The starting design is a nanobody modelled against a GyrI-like domain-containing protein from Yersinia. The complexes are computed models, so every structure and binding outcome is a prediction rather than a measurement.

Target: MKPKKILCSRKLVSGISVRTQNSEEFEPKTAKIGELWNTFFTRNLANNIPGRLADTPLVGVYSNYASDVNDYYDATAGVLVSGPNADFSCVVLHPGLYLVFEARGKMPEAIMEAWDGVWKYFEQHSEITRSYLSDYELYTGANEVQIYVGVED

Starting nanobody: QVQLQESGGGLVQAGGSLRLSCAVSGSFFYFGTTDWYRQAPGKQRELVASLNFVQLADYADSVKGRFTITRDNAKNTVYLQMNSLKPEDTAVYYCHARYYPSPRSRDGEEYWGQGTQVTVSS

Folding the sequences together gives this model.
Amino acid sequence: MKPKKILCSRKLVSGISVRTQNSEEFEPKTAKIGELWNTFFTRNLANNIPGRLADTPLVGVYSNYASDVNDYYDATAGVLVSGPNADFSCVVLHPGLYLVFEARGKMPEAIMEAWDGVWKYFEQHSEITRSYLSDYELYTGANEVQIYVGVED
Amino acid sequence: QVQLQESGGGLVQAGGSLRLSCAVSGSFFYFGTTDWYRQAPGKQRELVASLNFVQLADYADSVKGRFTITRDNAKNTVYLQMNSLKPEDTAVYYCHARYYPSPRSRDGEEYWGQGTQVTVSS
């Protein structure tokens, strides 16, 4: 997997968030991200968040990292918005450099395998430093997702 | 325990329509995919339509434009609307689900319904 390097502008995502860590997410009894998405759909948030930019993908955001990949972070299920609102979480997709990994195939296995590839990529390229400001998933099609991982210049 | 219950099958004339339902009961995980498969006599079971957790759909070429998969989250029910039915659509249709607790977990679960017969007469 060879990602593209892309300079991204600042964007806003609004939705709902949980605080979690990978050790909790590997265990069914403590995992929160699946239930987060269930709540997102049960509340019909794709259609109920004010200011959603029309025809844009749903977004999964990882942010507010306590340290690196192995500690607490926020996970947000949301949509791209024109501005914040008081009733929903608002998370910044920080401007800067991103490595963009594309995944194709049957979901959810394709996105799960893509994240495995992301982690392997950074293990093999220790010269590239993650920013840990914001990382996100764009669900661009039934069999397509893009993963944006923030990096330092 | 998650259970899948299909309904809505039956006998229909070619060119007609049917709507299949798959009700999901029990505890369930939401990171996954709900699908419809079908199996005609003497053939392998084949994927017909798929709906992922962000509600984006994919279809087999043989049904594209004629079949539509949707989900009612409040009722936890997945539907397959089948229009312009042809004799070659005759099969047992199965609801199938594959769920994980999160994108980090590999401890997923797979469920099959018992199937519902669809027969399209010429």
């Amino acid at each position: 997997m060879k990602p593209k390097k892309i300079l991204c502008s600042r964007k806003l995502v609004s939705g709902i968030s949980v605080r979690t860590q990978n050790s909790e997410e590997f265990e069914p009894k403590t995992a929160k991200i699946g239930e987060l998405w269930n709540t997102f759909f049960t509340r019909n948030l794709a259609n109920n968040i004010p200011g959603r930019l029309a025809d844009t993908p749903l977004v999964g955001v990882y942010s507010n990292y306590a340290s690196d990949v192995n500690d607490y972070y926020d996970a947000t299920a949301g949509v791209l918005v024109s501005g914040p609102n008081a009733d929903f979480s608002c998370v910044v997709l920080h401007p800067g450099l991103y490595l963009v990994f594309e995944a194709r195939g049957k979901m959810p296995e394709a996105i799960m395998e893509a994240w495995d590839g992301v982690w392997k990529y950074f293990e093999q390229h220790s010269e590239i430093t993650r920013s840990y400001l914001s990382d996100y998933e764009l669900y661009t099609g039934a069999n397509e997702v893009q993963i944006y991982v923030g990096v330092e210049d | 325990q998650v259970q899948l219950q299909e309904s809505g099958g039956g006998l229909v004339q070619a060119g007609g329509s049917l709507r299949l339902s798959c009700a999901v009961s029990g505890s369930f995980f939401y990171f996954g995919t709900t699908d419809w498969y079908r199996q005609a006599p003497g053939k392998q079971r084949e994927l017909v339509a798929s709906l992922n957790f962000v509600q984006l759909a994919d279809y087999a070429d043989s049904v594209k434009g004629r079949f539509t998969i949707t989900r009612d989250n409040a009722k936890n029910t997945v539907y397959l609307q089948m229009n312009s039915l042809k004799p070659e659509d005759t099969a047992v249709y199965y609801c199938h689900a594959r769920y994980y607790p999160s994108p980090r977990s590999r401890d997923g679960e797979e469920y099959w319904g018992q199937g519902t017969q669809v027969t399209v007469s010429s």

Numbering is sequential along each chain, not by an antibody scheme. The binder's CDR1 reaches the target helix bearing Pro108 and Met112, while its CDR2 lies against the target's Trp37, Phe41, Tyr139 and nearby loop residues. CDR3 stretches from the target's Lys106 and Glu109 across to Asn22, Glu25 and Phe26. Each mutant is compared with the reference, the best design so far.

## N52I in CDR2

N52I is strongly disfavored by the calculation. The binder's Asn52 rests against target Met107 and hydrogen-bonds to the backbone of Ala142. Isoleucine touches the same residues but cannot make that bond, and the binder's Arg98 and Ser102 also lose bonds to the target backbone. The site appears to need a polar partner.

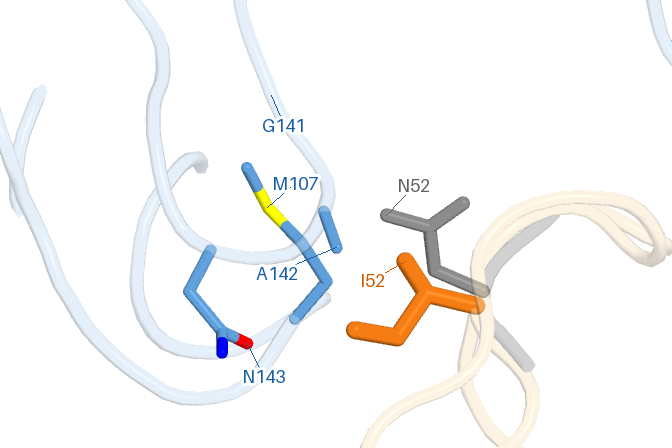
N52I near target Met107 and Ala142, with the old side chain gray, the new one orange and target residues blue. Only one of the repeated predictions is pictured each time, with dashes for its possible hydrogen bonds; some don't hold up in repeat predictions, and the text doesn't count them.

## P103M in CDR3

P103M leaves the ranking essentially unchanged. The binder's proline sits against target Ile33, whereas methionine only grazes Ile111 and Met112. Binder Phe31 trades target Met112 for Ile33 and Gly34, which may compensate.

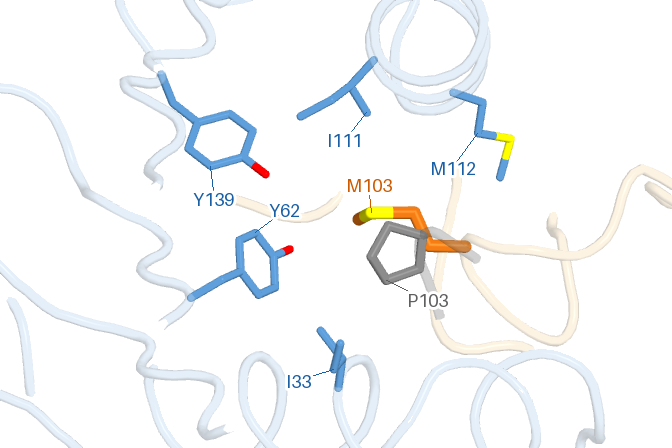
P103M with target Ile33, Ile111 and Met112.

## Y100V in CDR3

The calculation makes little distinction between Y100V and the reference. Binder Tyr100 covers target Pro108, Glu109 and Met112 and hydrogen-bonds to Glu109. Valine keeps only Pro108, while binder Asn52 gains a bond to the backbone of target Gly141. The ring and hydroxyl seem dispensable.

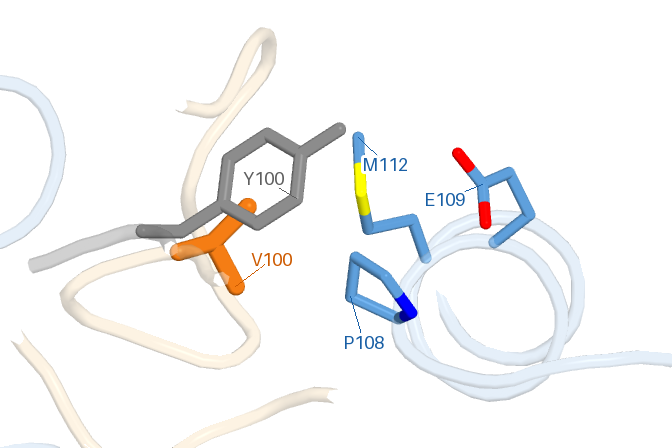
Y100V beside target Pro108, Glu109 and Met112.

## Y100H in CDR3

Y100H ranks worse. Histidine still lies on target Pro108 and Met112 but gives up Glu109, and binder Ser102 loses its bond to the backbone of target Glu25. Since valine is tolerated with less contact, lost packing does not explain the result. A polar ring may suit this greasy surface poorly.

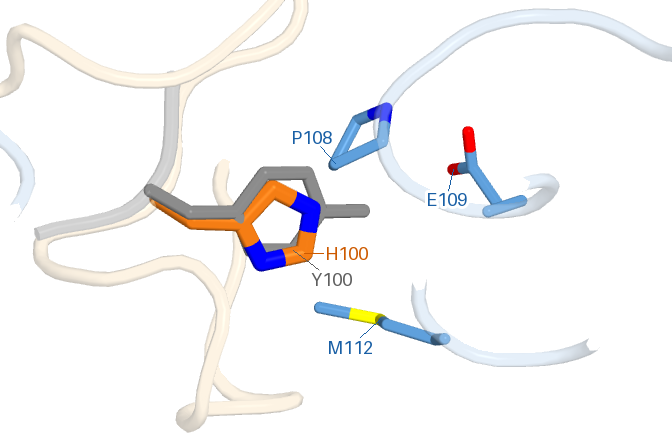
Y100H beside target Pro108, Glu109 and Met112.

## S105N in CDR3

S105N is expected to enhance affinity and becomes the reference. The binder's serine only skims target Glu25, Phe26 and Met112. Asparagine settles against Phe26 and hydrogen-bonds to its backbone, and binder Phe29 picks up target Pro28. The longer amide probably reaches a partner that serine cannot.

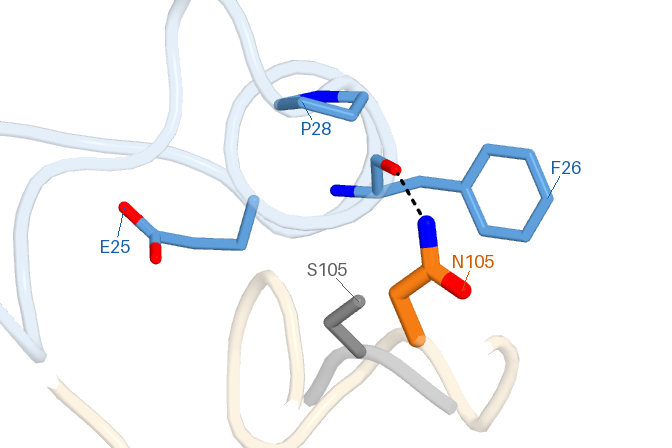
S105N with target Glu25, Phe26 and Pro28.

## E109D in CDR3

On the S105N background, E109D ranks about level. Neither glutamate nor aspartate at this binder position holds a lasting contact with the target. The contact between binder Phe29 and target Pro28 disappears without evident cost, suggesting that it matters little.

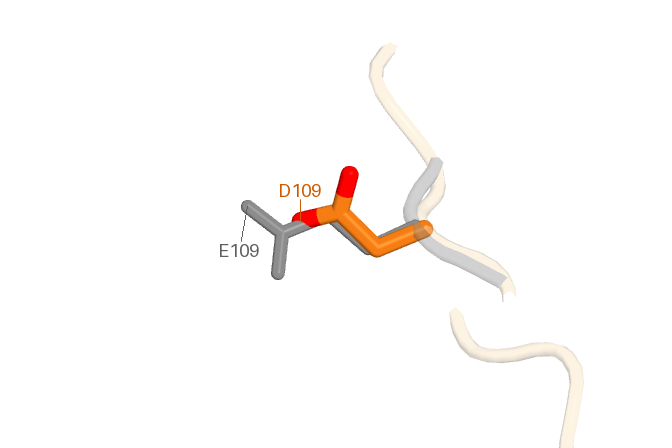
E109D, with no target residue close enough to be drawn.

## V54N in CDR2

A large reduction in affinity is predicted for V54N. Binder Val54 nestles among target Trp37, Phe41 and Tyr139. Asparagine makes only glancing contacts, and the neighboring binder Leu56 loses Tyr139. An amide is probably a poor exchange for a nonpolar side chain in this aromatic patch.

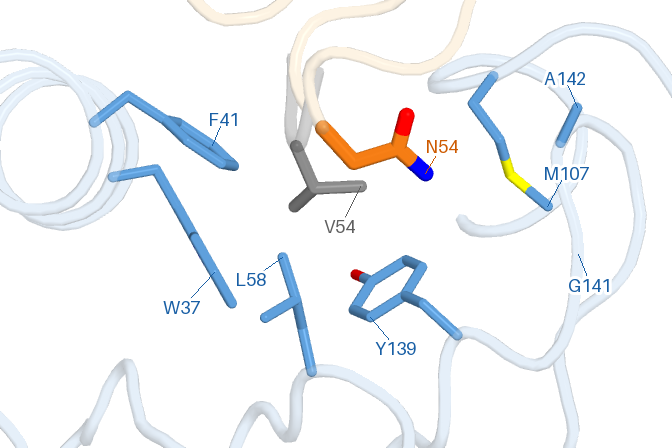
V54N among target Trp37, Phe41, Leu58 and Tyr139.

## F31D in CDR1

F31D ranks far worse than the reference. The binder's phenylalanine leans on target Pro108 and Met112, while aspartate finds no stable partner. Binder Tyr30 also loses target Asn38. A short, charged side chain would be costly to bury here, which likely explains its withdrawal.

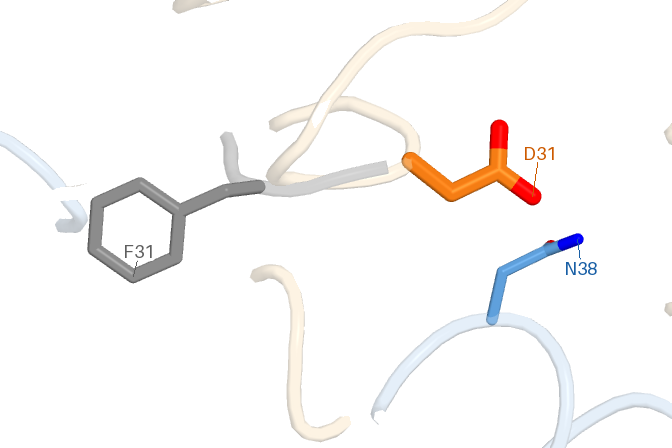
F31D with target Asn38, the old binder laid onto the new pose.

## Q55G in CDR2

The calculation disfavors Q55G. Binder Gln55 lies against target Phe41, and glycine has no side chain to take its place. Binder Leu56 also parts from target Tyr139. Lost packing and a more flexible loop are both plausible causes.

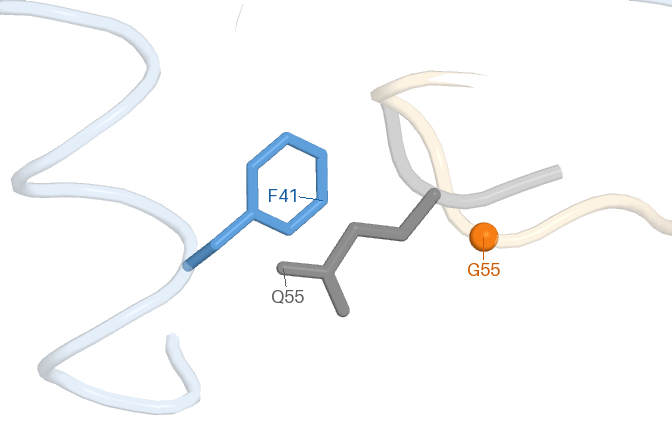
Q55G next to target Phe41.

## F53T in CDR2

F53T is expected to reduce affinity. Binder Phe53 spans target Trp37, Pro108 and Tyr139, but threonine merely brushes Phe41, Met107 and Pro108. New contacts elsewhere do not make up the difference, suggesting that this space needs a large ring to fill it.

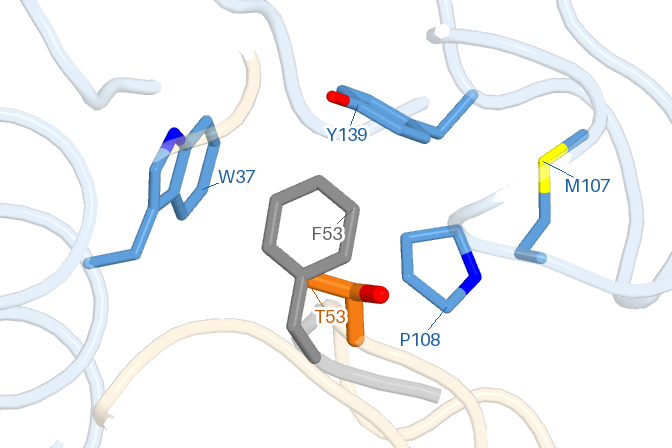
F53T with target Trp37, Met107, Pro108 and Tyr139.

## R98T in CDR3

R98T is neither favored nor disfavored. Binder Arg98 forms a salt bridge with target Glu109 and bonds to the backbone of Met107, but it also sits near the positive Lys106. Threonine gives up these interactions and hardly reaches Glu109. Relief of the repulsion may offset the lost attraction.

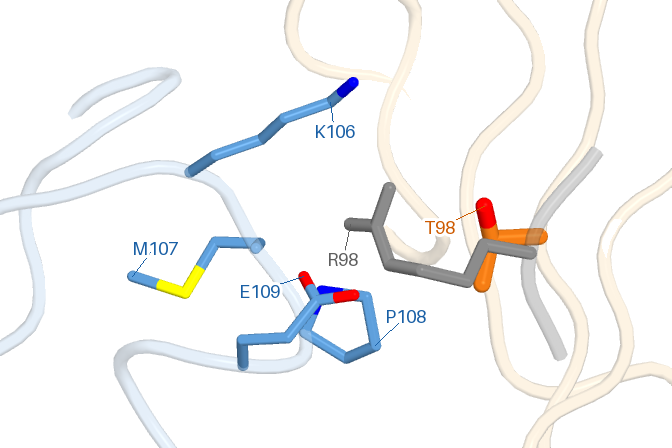
R98T near target Lys106, Met107 and Glu109.

## R98K in CDR3

No appreciable change in affinity is predicted for R98K. Lysine keeps the positive charge, yet it only grazes target Glu109 and reproduces neither the salt bridge nor the backbone bond. As with threonine, binder Thr33 gains contact with target Lys106. Arginine's network seems to bring little net benefit.

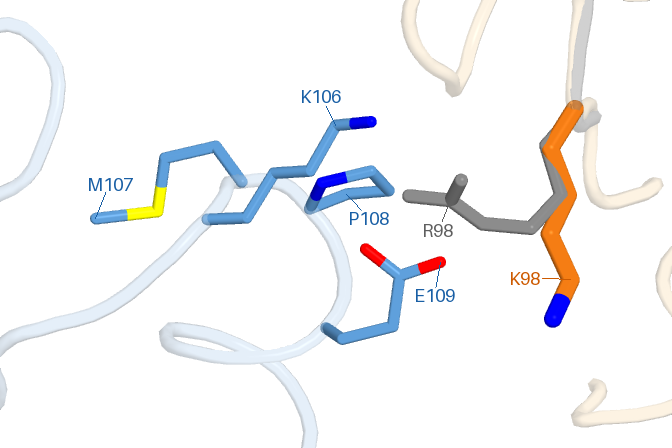
R98K near target Lys106, Met107 and Glu109.

## S102W in CDR3

S102W ranks much worse. Binder Ser102 sits against target Glu25 and hydrogen-bonds to its backbone. Tryptophan spreads over Asn22, Glu25, Phe26 and Ile33 but lacks that bond. Meanwhile binder Phe31 leaves target Pro108 and Met112, and Phe53 also loses Pro108. The added bulk appears to disturb the wider fit.

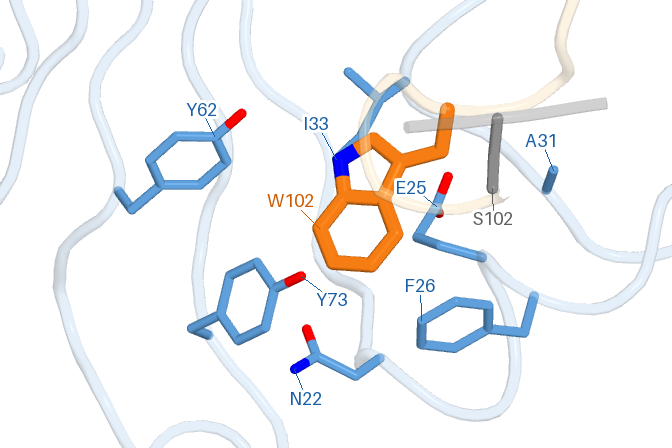
S102W among target Asn22, Glu25, Phe26 and Ile33.

## R98Y in CDR3

R98Y is disfavored by the calculation. Tyrosine loses arginine's bonds to target Met107 and Glu109, making only faint contact with the latter. Threonine and lysine do the same without penalty, so the contacts do not explain the difference. A rigid ring may be harder to accommodate.

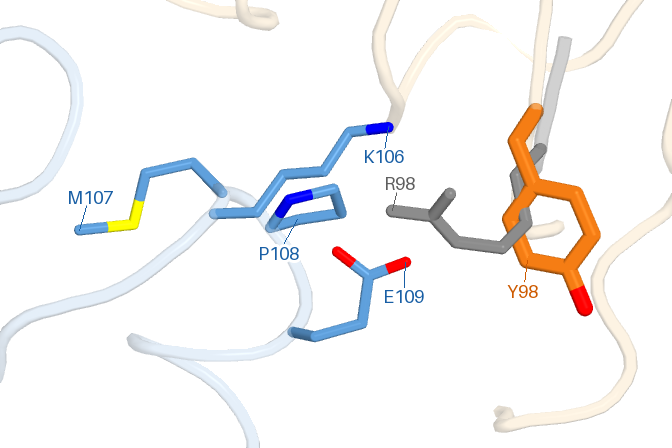
R98Y near target Lys106, Met107 and Glu109.

## S102P in CDR3

S102P is expected to reduce affinity sharply. The mutant yields no reliable pose, so its contacts cannot be read. Proline has neither serine's hydroxyl nor a backbone NH, and it constrains the loop. Together with tryptophan, it suggests that the position facing target Glu25 needs a small hydrogen-bonding residue.

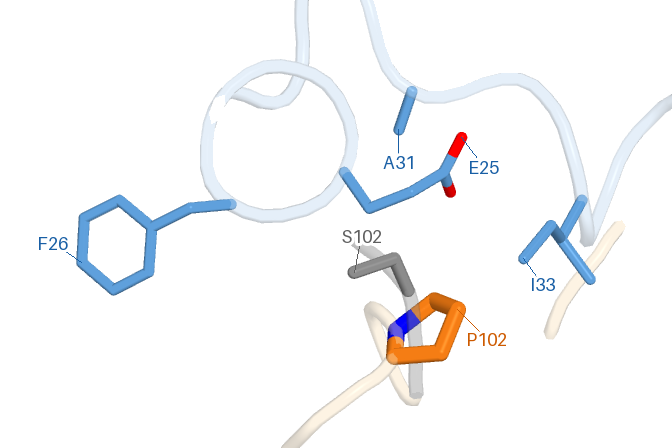
S102P laid onto the earlier design's pose, with target Glu25, Phe26 and Ile33.

## F53Y in CDR2

F53Y ranks better and joins S105N in the reference. Tyrosine preserves phenylalanine's packing against target Trp37, Pro108 and Tyr139 and adds a hydrogen bond to Tyr139. Set beside the threonine result, this suggests that a hydroxyl helps when it comes on a ring that fills the site.

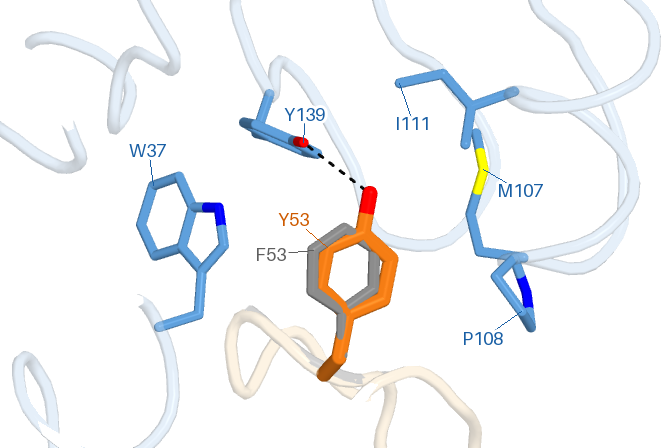
F53Y with target Trp37, Pro108 and Tyr139.

## S50H in CDR2

Against the S105N/F53Y reference, S50H ranks worse. Binder Ser50 hydrogen-bonds to target Lys106, whereas histidine only presses against it. Binder Thr33 also loses its bond to the backbone of target Met107, and Tyr53 loses target Trp37. The larger side chain probably crowds this polar junction.

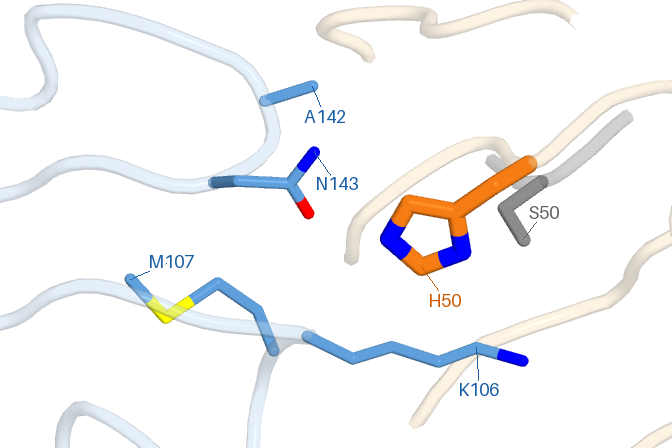
S50H with target Lys106, Met107 and Ala142.

## What the predictions favor

The best design is F53Y/S105N, which ranks better than the start and has a confidently modelled interface.

Final nanobody: QVQLQESGGGLVQAGGSLRLSCAVSGSFFYFGTTDWYRQAPGKQRELVASLNYVQLADYADSVKGRFTITRDNAKNTVYLQMNSLKPEDTAVYYCHARYYPSPRNRDGEEYWGQGTQVTVSS

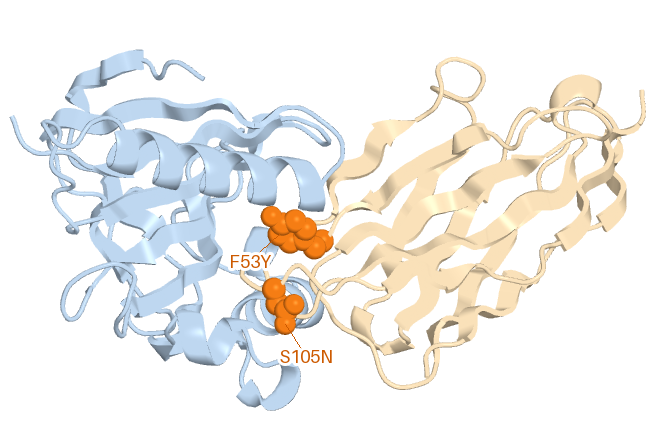
The final complex, with the target pale blue, the binder pale orange and the side chains changed from the start as orange spheres.

The predictions favor nonpolar cover for the target's Trp37, Phe41, Tyr139, Pro108 and Met112. On the binder, that means phenylalanine at 31, valine at 54 and an aromatic ring at 53, with tyrosine the best tried. Gln55 adds packing at the edge of this patch.

Around it, the calculation prefers compact hydrogen-bonding residues. Binder Asn52, Ser102 and Asn105 meet the target backbone at Ala142, Glu25 and Phe26, respectively, and binder Ser50 meets the target's Lys106. Binder positions 98, 100, 103 and 109 accept some substitutions without gain, although tyrosine at 98 and histidine at 100 are disfavored.

The changes to avoid are short polar or charged side chains at binder positions 31, 53 and 54, glycine at 55, a nonpolar replacement at 52, extra bulk at 50 or 102, and proline at 102.